The target is a bacterial carrier domain-containing protein: MNREEAVKVVMSMLEKNVEGLEMSEDKMGETLENLGVDSLDVMLVVMDVGEAAGVTISDDEAEALDTPEKIVEFIAKQ

The starting binder is an antibody Fv: VH: QVQLVQSGAEVKKPGASVKVSCKASGYTFTKYNIHWVRQAPGQGLEWMGYIDPELGTTKYNEKFRGKATMTSDTSASTAYMELSSLRSDDTAVYYCARQDKRTRTLAYWGQGTTVTVSS VL: DIVMTQSPSTLSASVGDRVTITCKASQDIMKFLAWYQQKPGKAPKLLISDATSLQSGVPSRFSGSGSGTEFTLTISSLQPDDFATYFCQQVQVLPSTFGQGTKLEIK

In silico complex, binder last:
Amino acid sequence: MNREEAVKVVMSMLEKNVEGLEMSEDKMGETLENLGVDSLDVMLVVMDVGEAAGVTISDDEAEALDTPEKIVEFIAKQ
Amino acid sequence: QVQLVQSGAEVKKPGASVKVSCKASGYTFTKYNIHWVRQAPGQGLEWMGYIDPELGTTKYNEKFRGKATMTSDTSASTAYMELSSLRSDDTAVYYCARQDKRTRTLAYWGQGTTVTVSS
Amino acid sequence: DIVMTQSPSTLSASVGDRVTITCKASQDIMKFLAWYQQKPGKAPKLLISDATSLQSGVPSRFSGSGSGTEFTLTISSLQPDDFATYFCQQVQVLPSTFGQGTKLEIK
């Protein structure tokens, strides 16, 4: 998918995983934990975001994708 | 206050279709996924899938792929599930439920819609 | 698919009893388990999320424990309102799956 579509998917999915989160461009560089994702949930959330975008993200790949921007760039390359 | 109100009971013949509605109120409809769960008479709960009303995307339990079609109308804050090519073993109560964000559990349920398929 | 196996399938008990219902997952689901109560003709009611977190408005006599593959729901002192069917659900992996249910009946 193109980058604009990937941004939309990532923002929407993160808002669905964190109560009260409203995503915006200035938050794309924040870690998922700083955005409110429970530390125990981080990899699961990354993999769920990938699935919503039609992209399979392995455990090893997910560990490197700790910000929304990194997830967007990973998804947009696929 | 979060509320999900489903359409009324349906009696159908084999081969027909049915469309169950789930009208949401008390929250921002697009910000939560809506799940569908079925319960055949005297049986347990079976997860059918969910719809993301913001993205319009769906995830199906493969058992119900081709049987169930999940859609939503964001202007009406309503989710729908259509069951096609009905058979007698599709007789069940069908529930909609809203996914909680962090826990991914189902705290808010519709009242259920009974679909009866008989010749 | 992850199979959730509840035990017992039916449990007879008296008011005041301590009741334990177990749920086993066919693979590690970490904390991603919910417990529901369902009465005849009614939608399920969420009791516990994250294996142990009591839902708001649920009486404190209900508690959940466990992680990984084995989980328990405990009712410390059974009340008349607690006679119902109980289901566990794993919410880690799609398709999400429920246990077959435990019917709690008056003795």

Binder residues carry H: or L: for the heavy or light chain, and target residues have no prefix. Numbering is sequential along each chain. All structures and binding effects are computed rather than measured, and may be mistaken.

The site is largely helical and rich in charge. CDR-H1 and CDR-H2 gather around Ser12, Glu15 and Lys16. Elsewhere, basic binder residues pair with Asp41, Asp48 and Glu51, while H:Arg104 and L:Phe32 rest against Leu44. Each design is compared with the parent sequence, the best one so far.

## Design 1: H:Asp52 and H:Glu54

This design has asparagine in place of H:Asp52 and glycine in place of H:Glu54. Both acids form salt bridges with Lys16, and H:Glu54 also hydrogen-bonds to Ser12. Predicted binding is far weaker, and no reliable pose emerges. Lys16 probably loses too much when both its charge partners go.

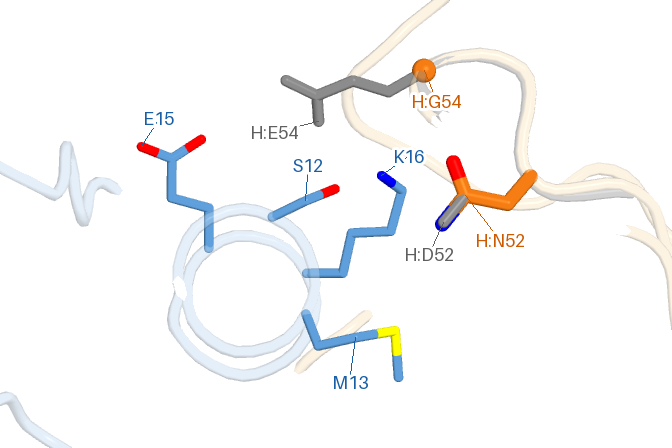
Asparagine at H:52 and glycine at H:54 are overlaid on the parent pose near Ser12, Glu15 and Lys16, with old side chains gray, new ones orange and target residues blue. Only one of the repeated predictions is pictured each time, with dashes for its possible hydrogen bonds; the text goes by what most predictions agree on, which may be fewer bonds.

## Design 2: H:Glu54 and H:Lys101

Arginine goes in place of H:Glu54, a partner of Lys16, and valine in place of H:Lys101, which lies along Glu15 to Glu19 and hydrogen-bonds to the Glu15 backbone. The design scores far below the parent sequence and cannot be placed with confidence. Arginine may repel Lys16, and valine lacks lysine's reach, so either could be responsible.

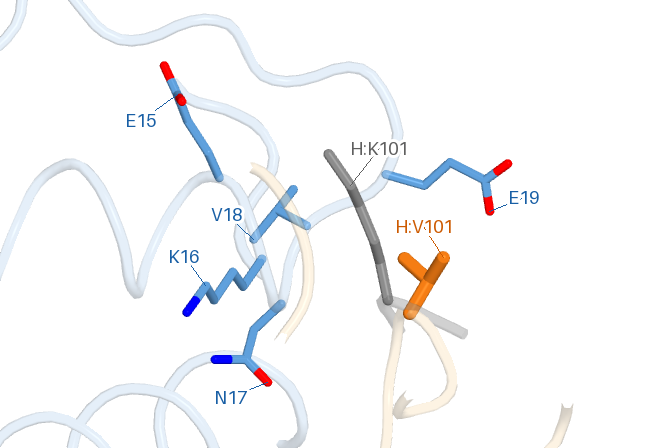
Valine at H:101 is shown with Glu15 through Glu19.

## Design 3: H:Asn33 and L:Ser96

Aspartate in place of H:Asn33, which leans on Lys16, accompanies phenylalanine in place of L:Ser96, which has no consistent target contact. The predicted effect is strongly negative, leaving the pose uncertain. An acid beside lysine looks attractive, but burying it, or fitting in the new ring, may be costly.

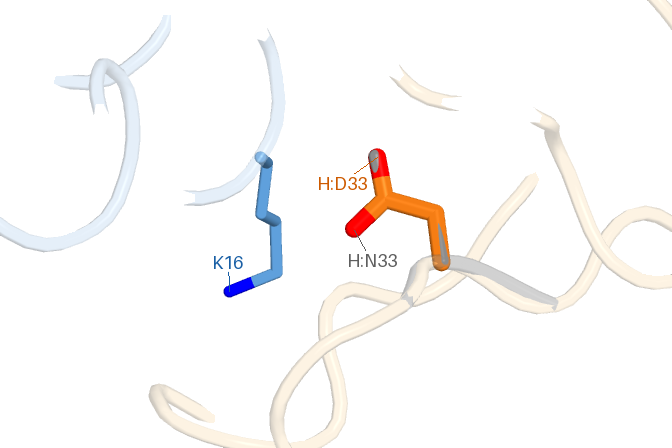
Aspartate at H:33 is overlaid on the parent pose beside Lys16.

## Design 4: H:Lys59 and L:Leu94

Here glutamine stands in place of H:Lys59, which holds Glu51 by a salt bridge and a hydrogen bond to its backbone. Phenylalanine stands in place of L:Leu94, which only grazes Glu51. The modelled interaction gets weaker.

Glutamine still touches Glu51 but loses both polar links, and phenylalanine merely brushes Asp48. Contacts appear elsewhere with Ser12 and Leu40, while H:Arg104 leaves Leu44. The lost charge pair is a plausible cause, though it is not isolated.

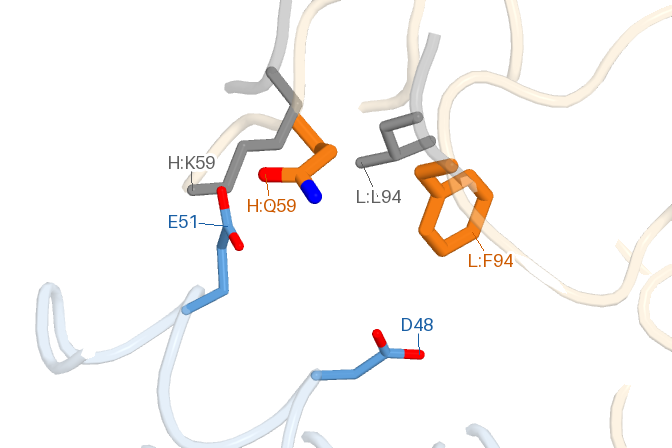
Glutamine at H:59 and phenylalanine at L:94 appear with Asp48 and Glu51.

## Design 5: H:Asp52

The only mutation is asparagine in place of H:Asp52, which sits against Lys16 and pairs with its charge. It is predicted to be deleterious. The binder adopts a different pose, in which the asparagine hydrogen-bonds to Asp38 and Ser39 and touches Leu40. Because the amide keeps aspartate's size, the charge seems to help anchor the original pose.

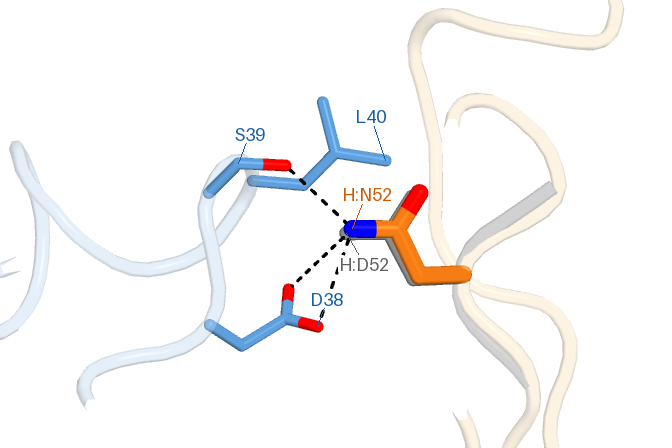
Asparagine at H:52 appears with Asp38, Ser39 and Leu40, with the parent binder overlaid on the new pose.

## Design 6: H:Lys31 and H:Glu54

Glutamate goes in place of H:Lys31, the salt-bridge partner of Glu15, and tyrosine in place of H:Glu54, which engages Ser12 and Lys16. Predicted binding is much weaker, with no dependable pose. The pair removes two complementary charges and probably sets an acid against Glu15.

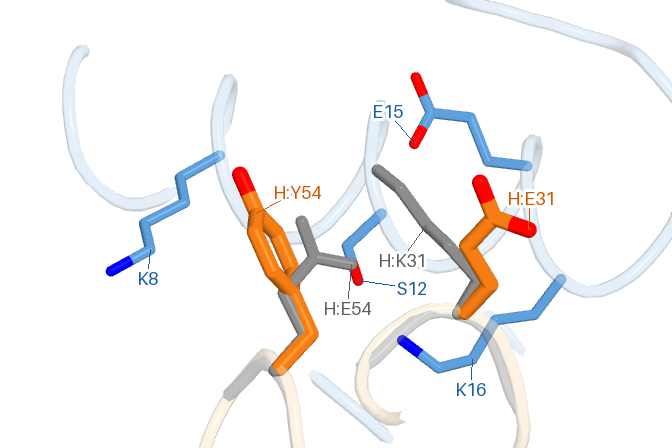
Glutamate at H:31 and tyrosine at H:54 are overlaid on the parent pose near Lys8, Ser12, Glu15 and Lys16.

## Design 7: H:Asp52 and L:Phe32

This design carries tryptophan in place of H:Asp52, beside Lys16, and tyrosine in place of L:Phe32, which contacts Leu44. It scores far below the parent sequence, and its placement is unresolved. A bulky, neutral indole probably suits Lys16 poorly, although the tyrosine hydroxyl may also contribute.

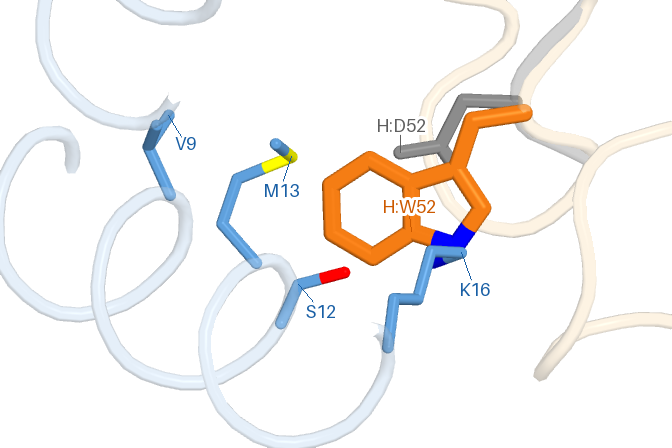
Tryptophan at H:52 is overlaid on the parent pose near Val9, Ser12, Met13 and Lys16.

## Design 8: H:Leu55 and H:Lys101

Valine in place of H:Leu55 shortens a side chain touching Lys8, Val9 and Ser12. Leucine in place of H:Lys101 alters the one spanning Glu15 to Glu19. Together they are predicted to be strongly deleterious, and no trustworthy pose results. Leucine, like the earlier valine at H:101, has no side-chain donor for the Glu15 backbone, which may explain the loss.

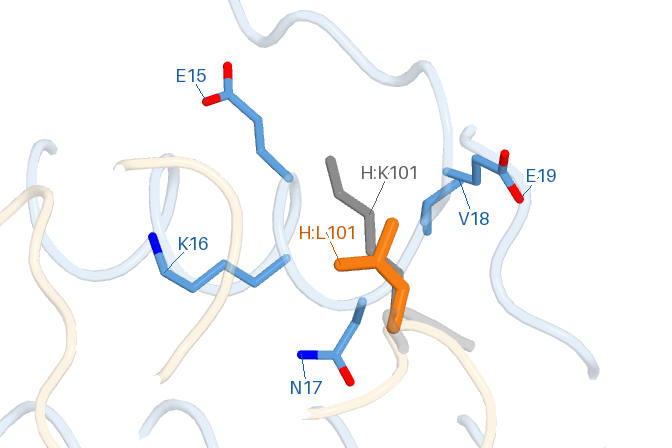
Leucine at H:101 is shown with Glu15 through Glu19.

## Design 9: L:Leu94

Serine goes in place of L:Leu94, which makes only glancing contact with Glu51. Predicted binding is stronger, and this becomes the parent sequence. Serine touches Glu51 just as lightly, so the contacts do not explain the gain. A small polar group may simply be more comfortable near a carboxylate.

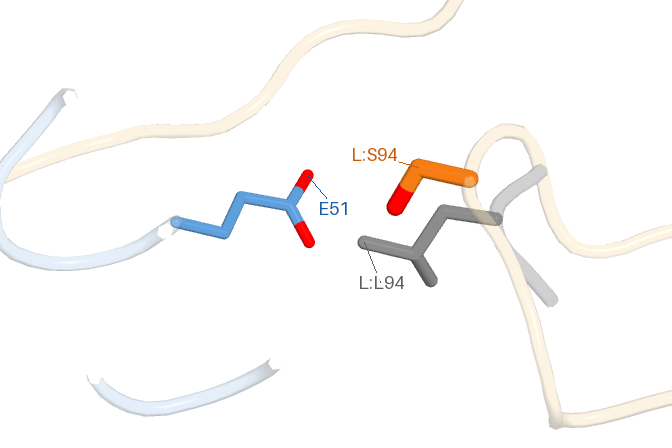
Serine at L:94 is shown with Glu51.

## Design 10: H:Leu55 and L:Gln92

Valine in place of H:Leu55, which now rests on Ser12, is combined with leucine in place of L:Gln92, which skims Leu44. The modelled interaction gets stronger, and both mutations are carried forward.

Valine contacts Lys8, and leucine meets Met47. H:Arg102 gains a salt bridge to Asp38 and contact with Leu40. H:Asp52 takes over the Ser12 hydrogen bond from H:Glu54 and loses its packing against Lys16, though their salt bridge remains. The bridge from L:Lys31 to Asp41 disappears.

The nonpolar pairing with Met47 may help, but neither mutation is tested alone. Since valine is tolerated here, suspicion in design 8 falls mainly on H:101.

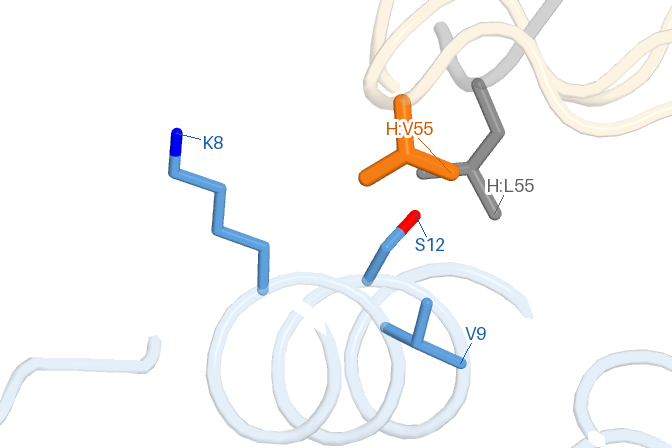
Valine at H:55 appears with Lys8, Val9 and Ser12.

## Design 11: H:Lys31

Histidine stands in place of H:Lys31, which still pairs with Glu15. The predicted effect is large and negative, with no reliable pose. Histidine is shorter and mostly neutral, so this result, like the earlier glutamate, suggests that Glu15 needs a long, positive partner.

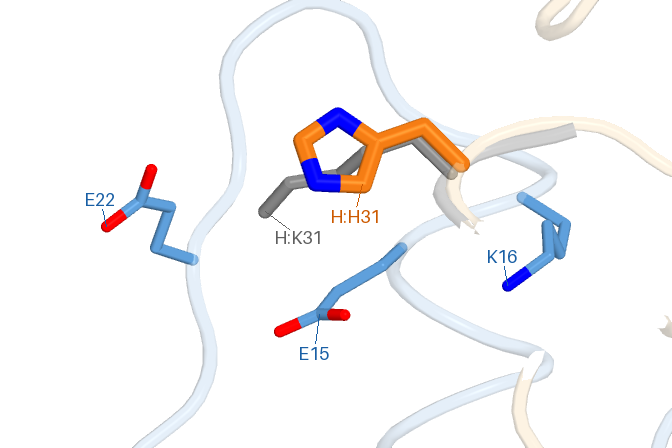
Histidine at H:31 appears with Glu15, Lys16 and Glu22.

## Design 12: H:Asp52

Glutamine goes in place of H:Asp52, which now links Ser12 and Lys16. The modelled interaction gets much weaker, and the pose becomes uncertain. As with asparagine, a neutral amide apparently cannot replace the carboxylate, and the extra length may also disturb the bond to Ser12.

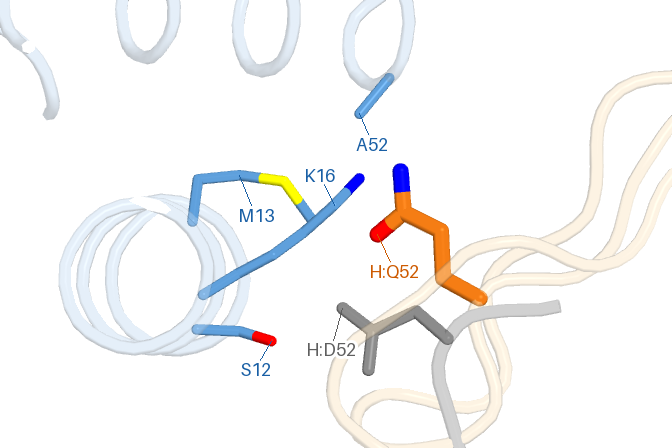
Glutamine at H:52 is shown with the target's Ser12, Met13, Lys16 and Ala52.

## Design 13: H:Asp100 and L:Lys31

The mutations are glutamate in place of H:Asp100, which has no persistent target contact, and leucine in place of L:Lys31, now just brushing Leu40. The design scores above the parent sequence and replaces it. Neither new side chain steadily touches the target, but H:Arg102 gains a backbone-to-backbone hydrogen bond with Asn17. The benefit may be indirect, through the shape of CDR-H3, and cannot be assigned to either mutation.

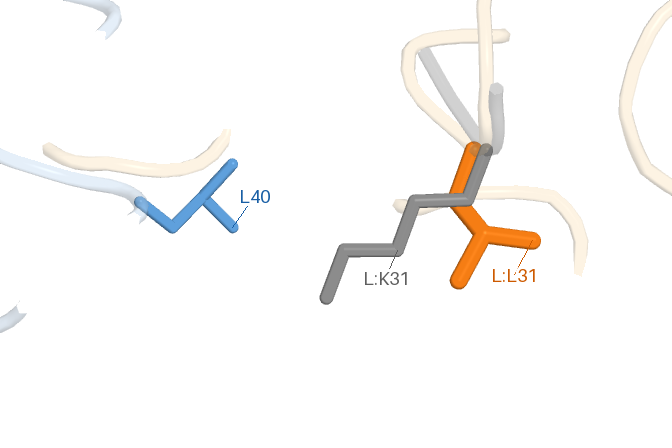
Leucine at L:31 is shown with Leu40.

## Design 14: H:Tyr32 and H:Asn33

Tryptophan goes in place of H:Tyr32, now in faint contact with Lys16 and Glu19, and glycine in place of H:Asn33, which lies against Lys16. Predicted binding is far weaker, without a convincing pose. Glycine may remove support for Lys16 and loosen the loop, or tryptophan may crowd it.

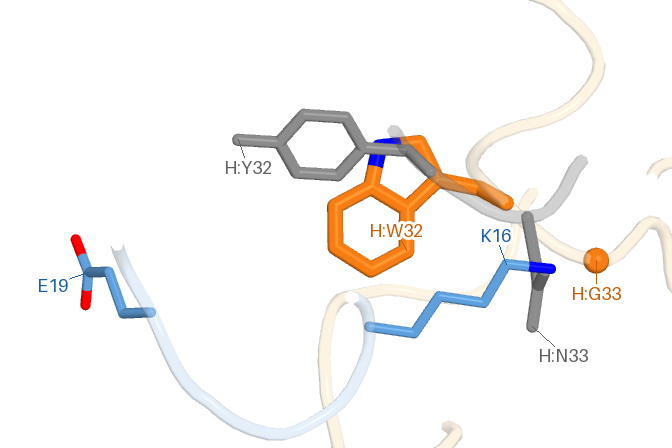
Tryptophan at H:32 and glycine at H:33 appear with Lys16 and Glu19.

## Design 15: H:Arg102

Leucine stands in place of H:Arg102, which forms salt bridges with Asp38 and Asp41, touches Leu40 and bonds to Asn17 through its backbone. The mutation is predicted to be highly deleterious, and the binder has no clear placement. Leucine could suit Leu40 but offers the two acids no charge partner, which is the likely problem.

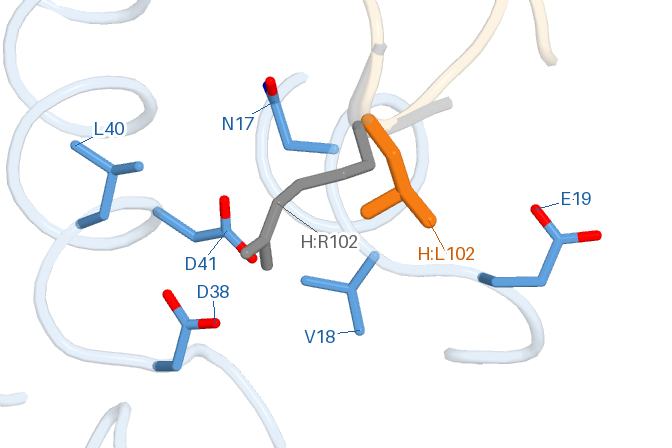
Leucine at H:102 appears with Asn17, Asp38, Leu40 and Asp41.

## What the predictions favor

The best overall is design 13, which scores far above the start and has a confidently modelled interface: VH: QVQLVQSGAEVKKPGASVKVSCKASGYTFTKYNIHWVRQAPGQGLEWMGYIDPEVGTTKYNEKFRGKATMTSDTSASTAYMELSSLRSDDTAVYYCARQEKRTRTLAYWGQGTTVTVSS VL: DIVMTQSPSTLSASVGDRVTITCKASQDIMLFLAWYQQKPGKAPKLLISDATSLQSGVPSRFSGSGSGTEFTLTISSLQPDDFATYFCQQVLVSPSTFGQGTKLEIK

It carries valine at H:55, glutamate at H:100, leucine at L:31 and L:92, and serine at L:94.

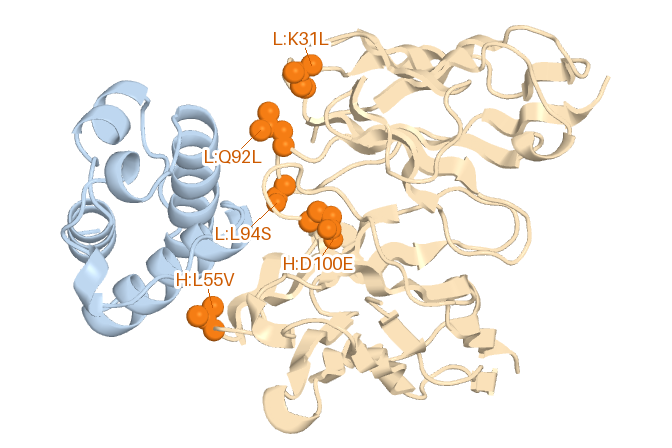
The final complex shows the target in pale blue and the binder in pale orange, with side chains that differ from the start as orange spheres.

The predictions favor matched charges. Single mutations give the clearest support for aspartate at H:52 facing Lys16, lysine at H:31 facing Glu15, and arginine at H:102 facing Asp38 and Asp41. Paired mutations suggest keeping lysine at H:101 for the Glu15 backbone, lysine at H:59 for Glu51, asparagine at H:33 and glutamate at H:54. H:Arg104 pairs with Asp48 but is never varied.

On the light chain, the favored design sets nonpolar L:Met30, L:Phe32 and L:Leu92 against the patch formed by Leu40, Met43, Leu44 and Met47, with a small polar residue at L:94, which in the final model hydrogen-bonds to Glu51. The predicted gains come from adjusting these and other positions around the charged contacts. The changes to avoid are those that neutralize or reverse the central charges, or trade them for hydrophobic side chains.